A tyrosine on one of the target's helices stood out in this site, because both chains of the antibody Fv leaned on it. The target was glycine reductase from Bacillota, possibly just one domain of it.

Target sequence: MKESVKMFIVTNNSKIKESFPEKDVRLIDTSYIGVLEECRKYIHKGSKLLSHPLYGSVKPNETPYRTVIMAEGDGLDYQSVELIEDAINTASKFQNDKKTPNWIESVMDDFRVIDLDIMTNTISRIQYEY

Starting Fv: VH: QVQLQESGPGLVKPSETLSLTCTVSGFKRDFYLDHWVRQAPGKGLEWLGVITVFGHTQYNTPFTSRLTISVDTSKNQFSLKLSSVTAADTAVYYCARFHFSTEHHWGQGTLVTVSS VL: EIVLTQSPDFQSVTPKEKVTITCRASQSIGNYLHWYQQKPDQSPKLLIKHGSTPQSGIPSRFSGSGSGTDFTLTINSLEAEDAATYYCQQYFSEPFTFGQGTKLEIK

Co-folded model of the target and the binder:
């Protein structure tokens, strides 16, 4: 008997929600690091990462957007605990070294499109494997 | 400066419940894993279970029916209850708090003897 | 359950010698392994995390290596205070498990 894996997506990019209306997309009005911190909360409640939290990211100090793919679970996935802590530390170092510019809206939208394009491929790959 | 201190009865009668509390001071991080580990006299270390700041737990398989780990973050405490104890549960019990990337802190351990 | 088998169980060693302790996992655990030192009547002390990363404040004579199923703790030039029992611990998946321990004594 196989247990089903329930995928969900944590993002601050509205284009992800718009492009995948039938998927469990948890859109959060927060910063790049704020998305990672929300993922950490999910991990400590039993969820796990299906993608590396920095995979497909533009530099954390340049892009304001992050999308992370997760699975619900009832265990405690220590690989996910390690990966999310390392990701938060890495992103913080990038942002401490160089602050994210105050981009005009057209550039903000470009970053949303880039994030969507990369993550669409990642979402498709993960669905194939499950 | 981080301290973990186990507290609870050092003697428990067979069939009763072993109850311990770990009090943590000086720890500054918001996310961590709280563990209970025991060591029977002259034996090796045995992991009992873990709890997160949200109360999510995982227990070592032999203990799933007898073990309850709980947390009270407002008091910086986490607790262990082990029901239906026997002489085989006599051990030094350690609490530990791990921040995976940087900090591993252990209590000094407390001996609990199960005897009539 | 992932079983960790340490070797040797016990070793009597002369100061300044190189000591090697091994830990073999029953399945691959990547780098998700810690090494602990435990002296009599003390709590365990983390020496090496992630297979090879020394914990802050640990003497440089301690090193860890390996990944997957085979891990090694090395003490380069043993000192008298290194007499202790050493444990490996995997944190790849629950239940977390410890090796049975390796007791080092000084001749």
């Amino acid at each position: 008997m196989k247990e089903s894996v329930k995928m969900f997506i944590v993002t601050n990019n509205s284009k992800i929600k718009e492009s995948f209306p039938e998927k469990d997309v948890r859109l959060i009005d927060t910063s790049y690091i704020g998305v990672l911190e929300e993922c950490r909360k999910y991990i400590h409640k039993g969820s796990k990462l299906l993608s590396h939290p920095l995979y497909g990211s533009v530099k954390p100090n340049e892009t304001p957007y992050r999308t992370v793919i997760m699975a619900e679970g009832d265990g405690l996935d220590y690989q996910s605990v390690e990966l999310i802590e390392d990701a938060i530390n890495t992103a913080s170092k990038f942002q401490n070294d160089k602050k994210t510019p105050n981009w005009i809206e057209s550039v903000m939208d470009d970053f949303r499109v880039i994030d969507l394009d990369i993550m669409t491929n990642t979402i498709s790959r993960i669905q194939y494997e499950y | 400066q981080v301290q973990l201190q186990e507290s609870g009865p050092g003697l428990v009668k067979p069939s009763e419940t072993l109850s311990l509390t770990c009090t943590v001071s000086g720890f500054k991080r918001d996310f961590y894993l709280d563990h209970w580990v025991r060591q029977a006299p002259g034996k090796g270390l045995e992991w009992l279970g873990v709890i997160t700041v949200f109360g999510h737990t995982q227990y070592n398989t032999p203990f799933t029916s007898r073990l309850t780990i709980s947390v009270d973050t407002s008091k910086n405490q986490f607790s262990l209850k082990l029901s239906s104890v026997t002489a085989a549960d006599t051990a030094v019990y350690y609490c530990a708090r791990f921040h995976f990337s940087t900090e591993h802190h252990w209590g000094q351990g407390t001996l609990v003897t199960v005897s009539s | 359950e992932i079983v960790l088998t340490q070797s040797p169980d016990f070793q009597s060693v002369t100061p300044k010698e190189k000591v090697t302790i091994t830990c073999r996992a029953s399945q691959s655990i990547g780098n998700y392994l810690h090494w602990y030192q435990q002296k009599p009547d003390q709590s365990p002390k983390l020496l090496i995390k992630h297979g090879s990363t020394p914990q802050s404040g640990i003497p440089s004579r301690f090193s860890g290596s390996g990944s997957g199923t085979d891990f090694t703790l090395t003490i380069n030039s043993l000192e008298a205070e290194d007499a202790a029992t050493y444990y490996c611990q995997q944190y790849f998946s629950e239940p977390f498990t410890f090796g049975q321990g390796t007791k080092l004594e000084i001749k």

Numbering runs sequentially along each chain, without an antibody scheme. Every structure, gain, loss and tie described here was a computational estimate rather than a measurement.

That tyrosine, target Tyr78, initially lay against VH Leu33 and VL Phe96. On one side, VH covered the target's Arg40 to Gly46 stretch and its Asp74 to Leu76 loop. On the other, VL and the third loop of VH met target Gln79, Val81 and Glu82.

## Step 1: VH F100Y and VL Y32W

VH Phe100 had rested on target Val81 and Glu82, and VL Tyr32 on Gln79 and Glu82. With both replaced, the design was superior by the score and became the baseline.

VH Tyr100 lay along target Glu82 and Glu85, while VL Trp32 kept the earlier contacts and reached Tyr78. A hydroxyl may suit this acidic helix and an indole offers more surface, but their contributions were not separated.

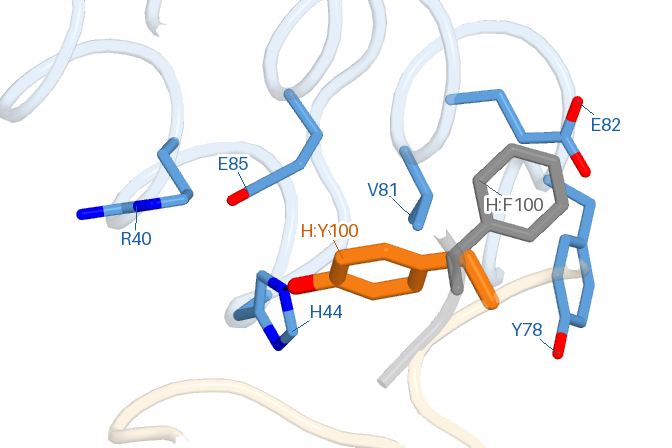
VH F100Y is shown with the old side chain gray, the new one orange, and target residues including Val81, Glu82 and Glu85 blue. The close-ups each come from a single predicted structure, whose polar contacts are dashed; the text follows the consensus of the predictions, so the two can differ.

## Step 2: VH F54L and VL F96L

Leucine replaced both VH Phe54, which had touched target Lys41, His44 and Lys45, and VL Phe96, which had touched Tyr78. The pair proved superior by the score and was carried forward.

Each leucine kept the same partners. Nearby, VL Glu94 now packed against target Tyr78 and hydrogen-bonded to it, and VH Thr52 regained a contact with Leu76 lost in step 1. The smaller residue at VL 96 may have given the glutamate room to reach the tyrosine.

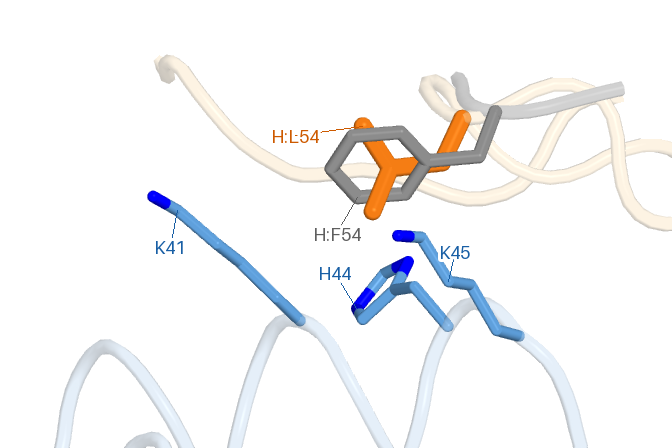
VH F54L appears beside target Lys41, His44 and Lys45.

## Step 3: VH L54N and VL E94Q

Amides replaced VH Leu54, on target Lys41, His44 and Lys45, and VL Glu94, the hydrogen-bond partner of Tyr78. By the score this variant was far inferior, and the baseline stood.

No reliable pose emerged, so contacts could not explain the result. Asparagine may have been too polar for the lysines' hydrocarbon stems, or glutamine a poorer acceptor for the tyrosine hydroxyl.

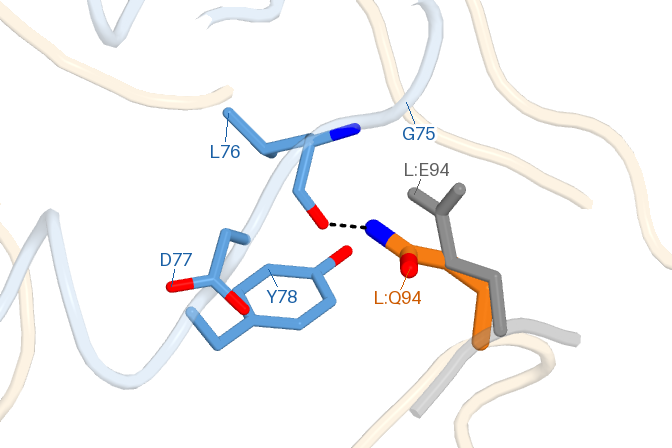
VL E94Q is drawn with target Gly75 through Tyr78.

## Step 4: VH T52H, VH H56R and VL W32T

VH Thr52 had bonded to the backbone of target His44 and touched Leu76, while VH His56 had bonded to the backbone of Lys45, Asp74 and Gly75. VL Trp32 had covered target Gln79 and Glu82. The replacements were far inferior by the score and were dropped.

The Fv could not be placed with confidence. Larger side chains might not fit so near the target backbone, and arginine would bring positive charge toward target Lys45. Losing the indole could also have mattered.

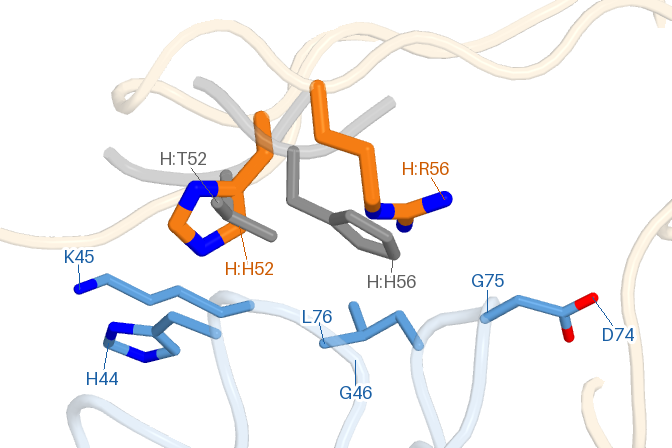
VH H56R and T52H are shown near target His44 to Gly46 and Asp74 to Leu76.

## Step 5: VH F31D, V50E and H56Q

VH Phe31 had lain on target Arg40 and His44, VH Val50 on Leu76, and VH His56 against Lys45, Gly46 and Asp74. The outcome was far inferior by the score, leaving the baseline unchanged.

The Fv adopted a different pose. VH Glu50 hydrogen-bonded to target Tyr55, VH Gln56 bonded to the backbone of target His52, and VH Asp31 only grazed the surface. Burying carboxylates where hydrophobic groups had been probably made the original pose costly.

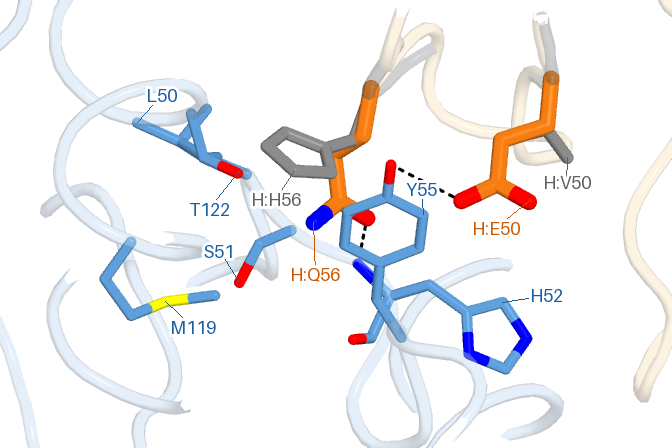
VH H56Q and V50E are shown near target Ser51, His52, Tyr55 and Thr122, with the old binder laid onto the new pose.

## Step 6: VH Y100R, VH S101Y and VL L96F

In the baseline, VH Tyr100 rested on target Glu82, VH Ser101 had no lasting partner, and VL Leu96 met Tyr78. This combination came out far inferior by the score and was not kept.

VH Arg100 formed a salt bridge with target Asp86, and VH Tyr101 met Tyr78 and Glu82. VL Phe96 still touched target Tyr78, but VL Glu94 lost its hold on that residue, which instead bonded to VH His35. That rearrangement may have outweighed the added contacts.

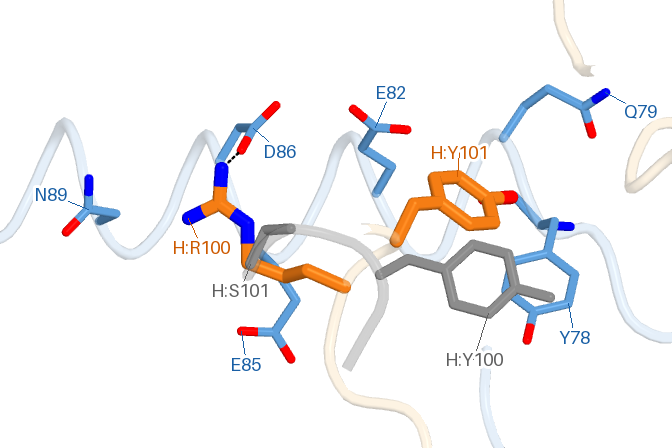
VH Y100R and S101Y appear with target Tyr78, Glu82, Glu85 and Asp86.

## Step 7: VH F31T, Y32D and Q58W

VH Phe31 had covered target Arg40 and His44, VH Tyr32 had brushed His44, and VH Gln58 had bonded to the Asp74 backbone. Far inferior by the score, the variant was set aside.

VH Trp58 spread across the target's Asp74 loop and bonded to the His44 backbone, while VH Thr52 lost its own bond there. VH Thr31 touched target Glu85, and VH Asp32 found no steady partner. The bulky indole may have displaced its neighbors, compounding the loss of the ring at VH 31.

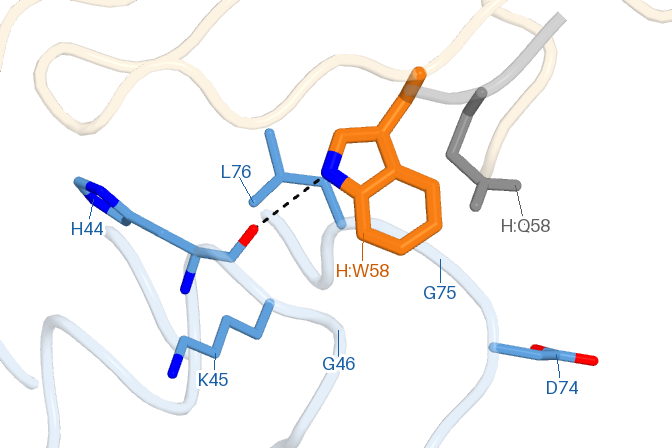
VH Q58W is drawn with target His44 to Gly46 and Asp74 to Leu76.

## Step 8: VH F31Y and T52Y

Tyrosines replaced VH Phe31, on target Arg40 and His44, and VH Thr52, against His44 and Leu76. The baseline held, as the result was far inferior by the score.

There was no trustworthy pose to interpret. Crowding at VH 52 would fit both this result and step 4, although neither tested that position alone.

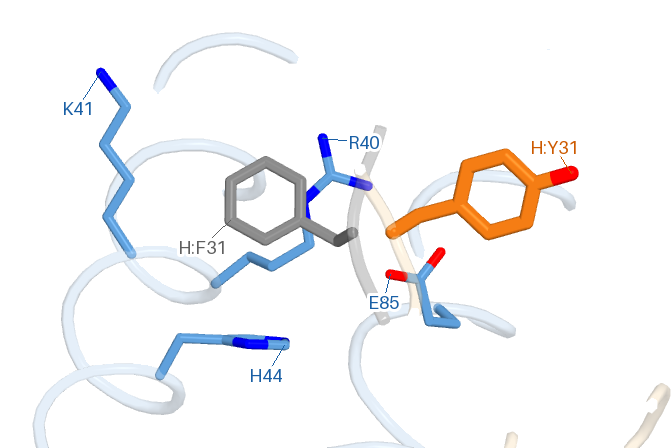
VH F31Y is shown near target Arg40, Lys41 and His44, with the variant laid onto the earlier design's pose.

## Step 9: VH F31W, VH F98Y and VL Y91F

VH Phe31 had contacted target Arg40 and His44, VH Phe98 had lacked a steady partner, and VL Tyr91 had skimmed Tyr78, Gln79 and Glu82. These aromatic exchanges were superior by the score, and all entered the baseline.

VH Trp31 extended its coverage to target Lys41, VH Tyr98 hydrogen-bonded to Glu82, and VL Phe91 stayed peripheral. VH Tyr100 also reached target Asp86. A broader ring against basic side chains and a new donor for a carboxylate were both plausible contributors.

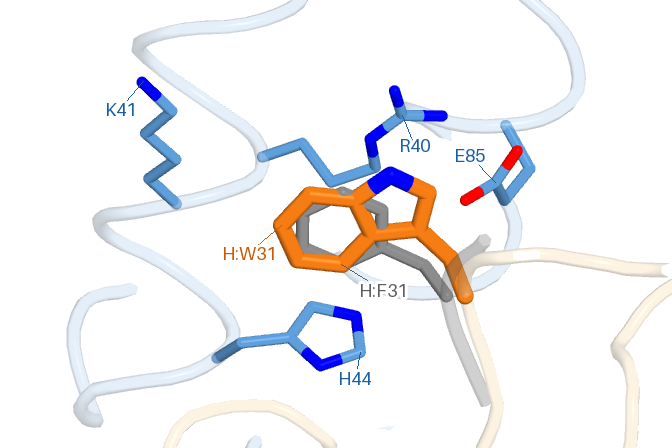
VH F31W appears with target Arg40, Lys41, His44 and Glu85.

## Step 10: VH Y32R, VH H99R and VL E94G

VH Tyr32 and VH His99 had only grazed target His44 and Glu85, respectively, whereas VL Glu94 had bonded to Tyr78. The new design was inferior by the score and was discarded.

Neither arginine gained a firm contact, and VL Gly94 scarcely reached target Tyr78. VH Gln58 also let go of target Asp74 and Gly75. The lost hydrogen bonds probably contributed to the decline.

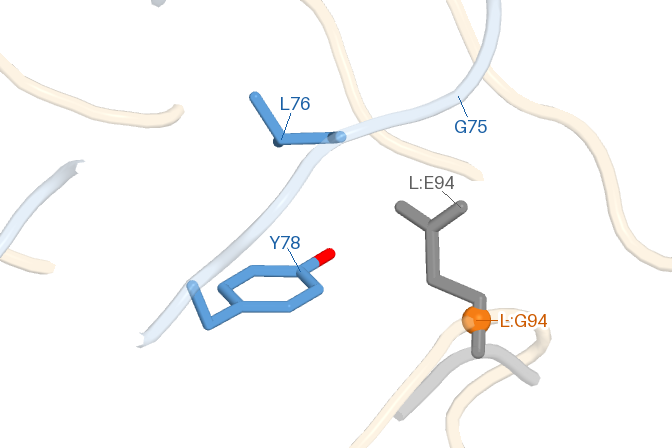
VL E94G is shown beside target Gly75, Leu76 and Tyr78.

## Step 11: VH G55D and H56F

VH Gly55 had made no stable contact, while VH His56 had packed near target Lys45 and bonded to the backbone of Asp74 and Gly75. By the score, the variant was about level with the baseline, which was retained.

VH Asp55 remained unengaged. VH Phe56 lay on target Lys45, Gly46, Gly75 and Leu76 without the histidine's hydrogen bonds. VH Gln58 lost its bond to target Asp74, while VL Glu94 gained one to the Leu76 backbone. This bond and the ring's packing may have offset the losses.

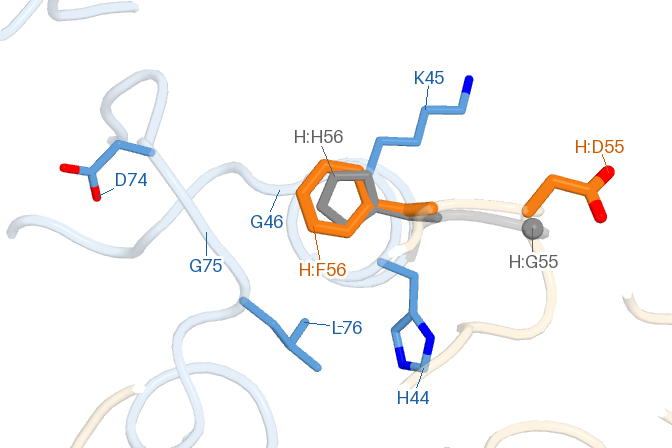
VH H56F and G55D are drawn with target Lys45, Gly46 and Asp74 to Leu76.

## Step 12: VH L33T and H35Y

VH Leu33 had spanned target Leu76, Tyr78 and Val81, with VH His35 just reaching Tyr78. Replacing them gave a design inferior by the score, so neither change was adopted.

VH Thr33 retained only target Leu76, while VH Tyr35 pressed on Tyr78. The added ring apparently did not make up for a shorter, more polar residue over this hydrophobic patch.

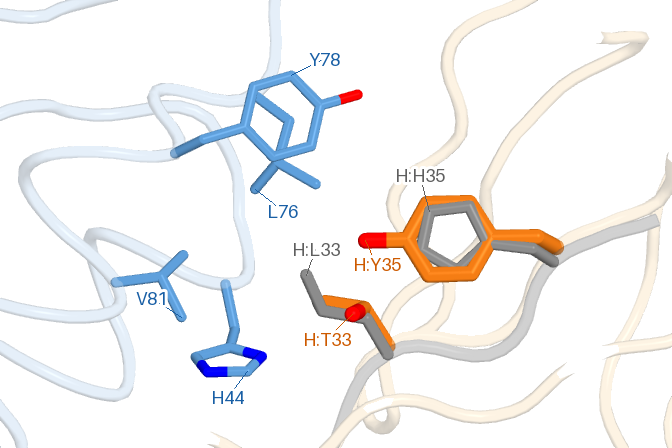
VH L33T and H35Y appear near target Leu76, Tyr78 and Val81.

## Step 13: VH Y32L and VL L96F

VH Tyr32 had lightly touched target His44, and VL Leu96 had sat against Tyr78. This pair was far inferior by the score and went no further.

VH Leu32 stayed marginal and VL Phe96 kept the contact with target Tyr78, but VL Glu94 again lost its bond and packing there. Together with steps 2 and 6, this suggested that phenylalanine at VL 96 obstructed the glutamate, though a structural role for VH Tyr32 remained possible.

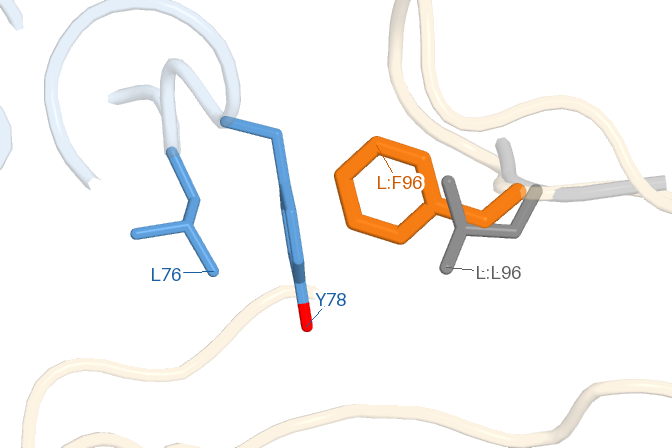
VL L96F is shown with target Leu76 and Tyr78.

## Step 14: VH Q58Y, VH Y98N and VL H50K

VH Gln58 had bonded to the backbone of target Asp74, and both VH Tyr98 and VL His50 to Glu82. The replacements left the design far inferior by the score, and the baseline remained.

VL Lys50 formed a salt bridge with target Glu82, but VH Asn98 had no steady contact. VH Tyr58 bonded to the target backbone from His44 to Gly46, while VH His56 lost Gly46 and Asp74. As in step 7, a large ring at VH 58 may have unsettled its neighbors.

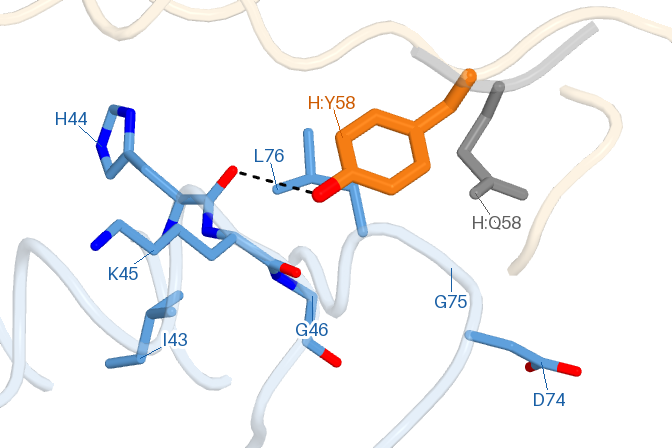
VH Q58Y is drawn with target Ile43 to Gly46 and Asp74 to Leu76.

## The resulting design

The step 9 design was the best overall, far superior to the start by the score and with a confidently predicted interface. It carried VH F31W, F54L, F98Y and F100Y, with VL Y32W, Y91F and F96L.

Final Fv: VH: QVQLQESGPGLVKPSETLSLTCTVSGFKRDWYLDHWVRQAPGKGLEWLGVITVLGHTQYNTPFTSRLTISVDTSKNQFSLKLSSVTAADTAVYYCARYHYSTEHHWGQGTLVTVSS VL: EIVLTQSPDFQSVTPKEKVTITCRASQSIGNWLHWYQQKPDQSPKLLIKHGSTPQSGIPSRFSGSGSGTDFTLTINSLEAEDAATYYCQQFFSEPLTFGQGTKLEIK

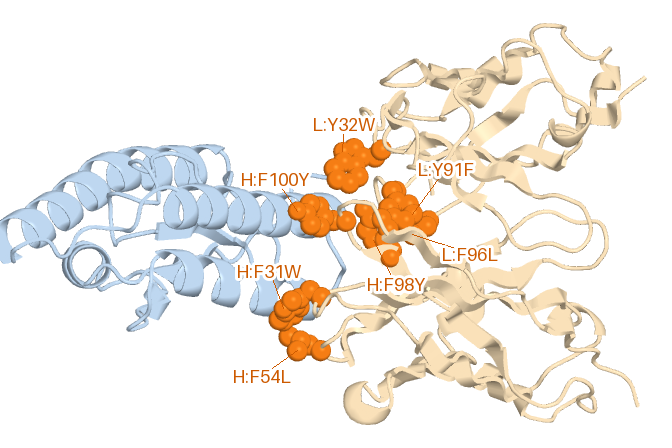
The whole complex is shown with the target pale blue, the binder pale orange, and side chains that differ from the start as orange spheres.

## What the predictions favored

Because replacements always came in groups, the preference at each position was an inference. Around target Leu76, Tyr78 and Val81, the predictions favored aliphatic side chains at VH 33, VH 50 and VL 96, with VL Glu94 bonding to the tyrosine. Against the target's basic Arg40 to Lys45 stretch, they favored tryptophan at VH 31 and leucine at VH 54. The exposed target backbone suited compact VH Thr52 and slender VH Gln58, with histidine or phenylalanine at VH 56. Around target Glu82, the preferred partners were rings able to donate hydrogen bonds: VH Tyr98 and Tyr100, and VL Trp32 and His50.

The predictions disfavored designs with bulky rings at VH 52 or 58, phenylalanine at VL 96, small polar residues at VH 31, 33 or 54, or no glutamate at VL 94. New salt bridges to the acidic helix did not rescue designs that had lost existing hydrogen bonds and packing.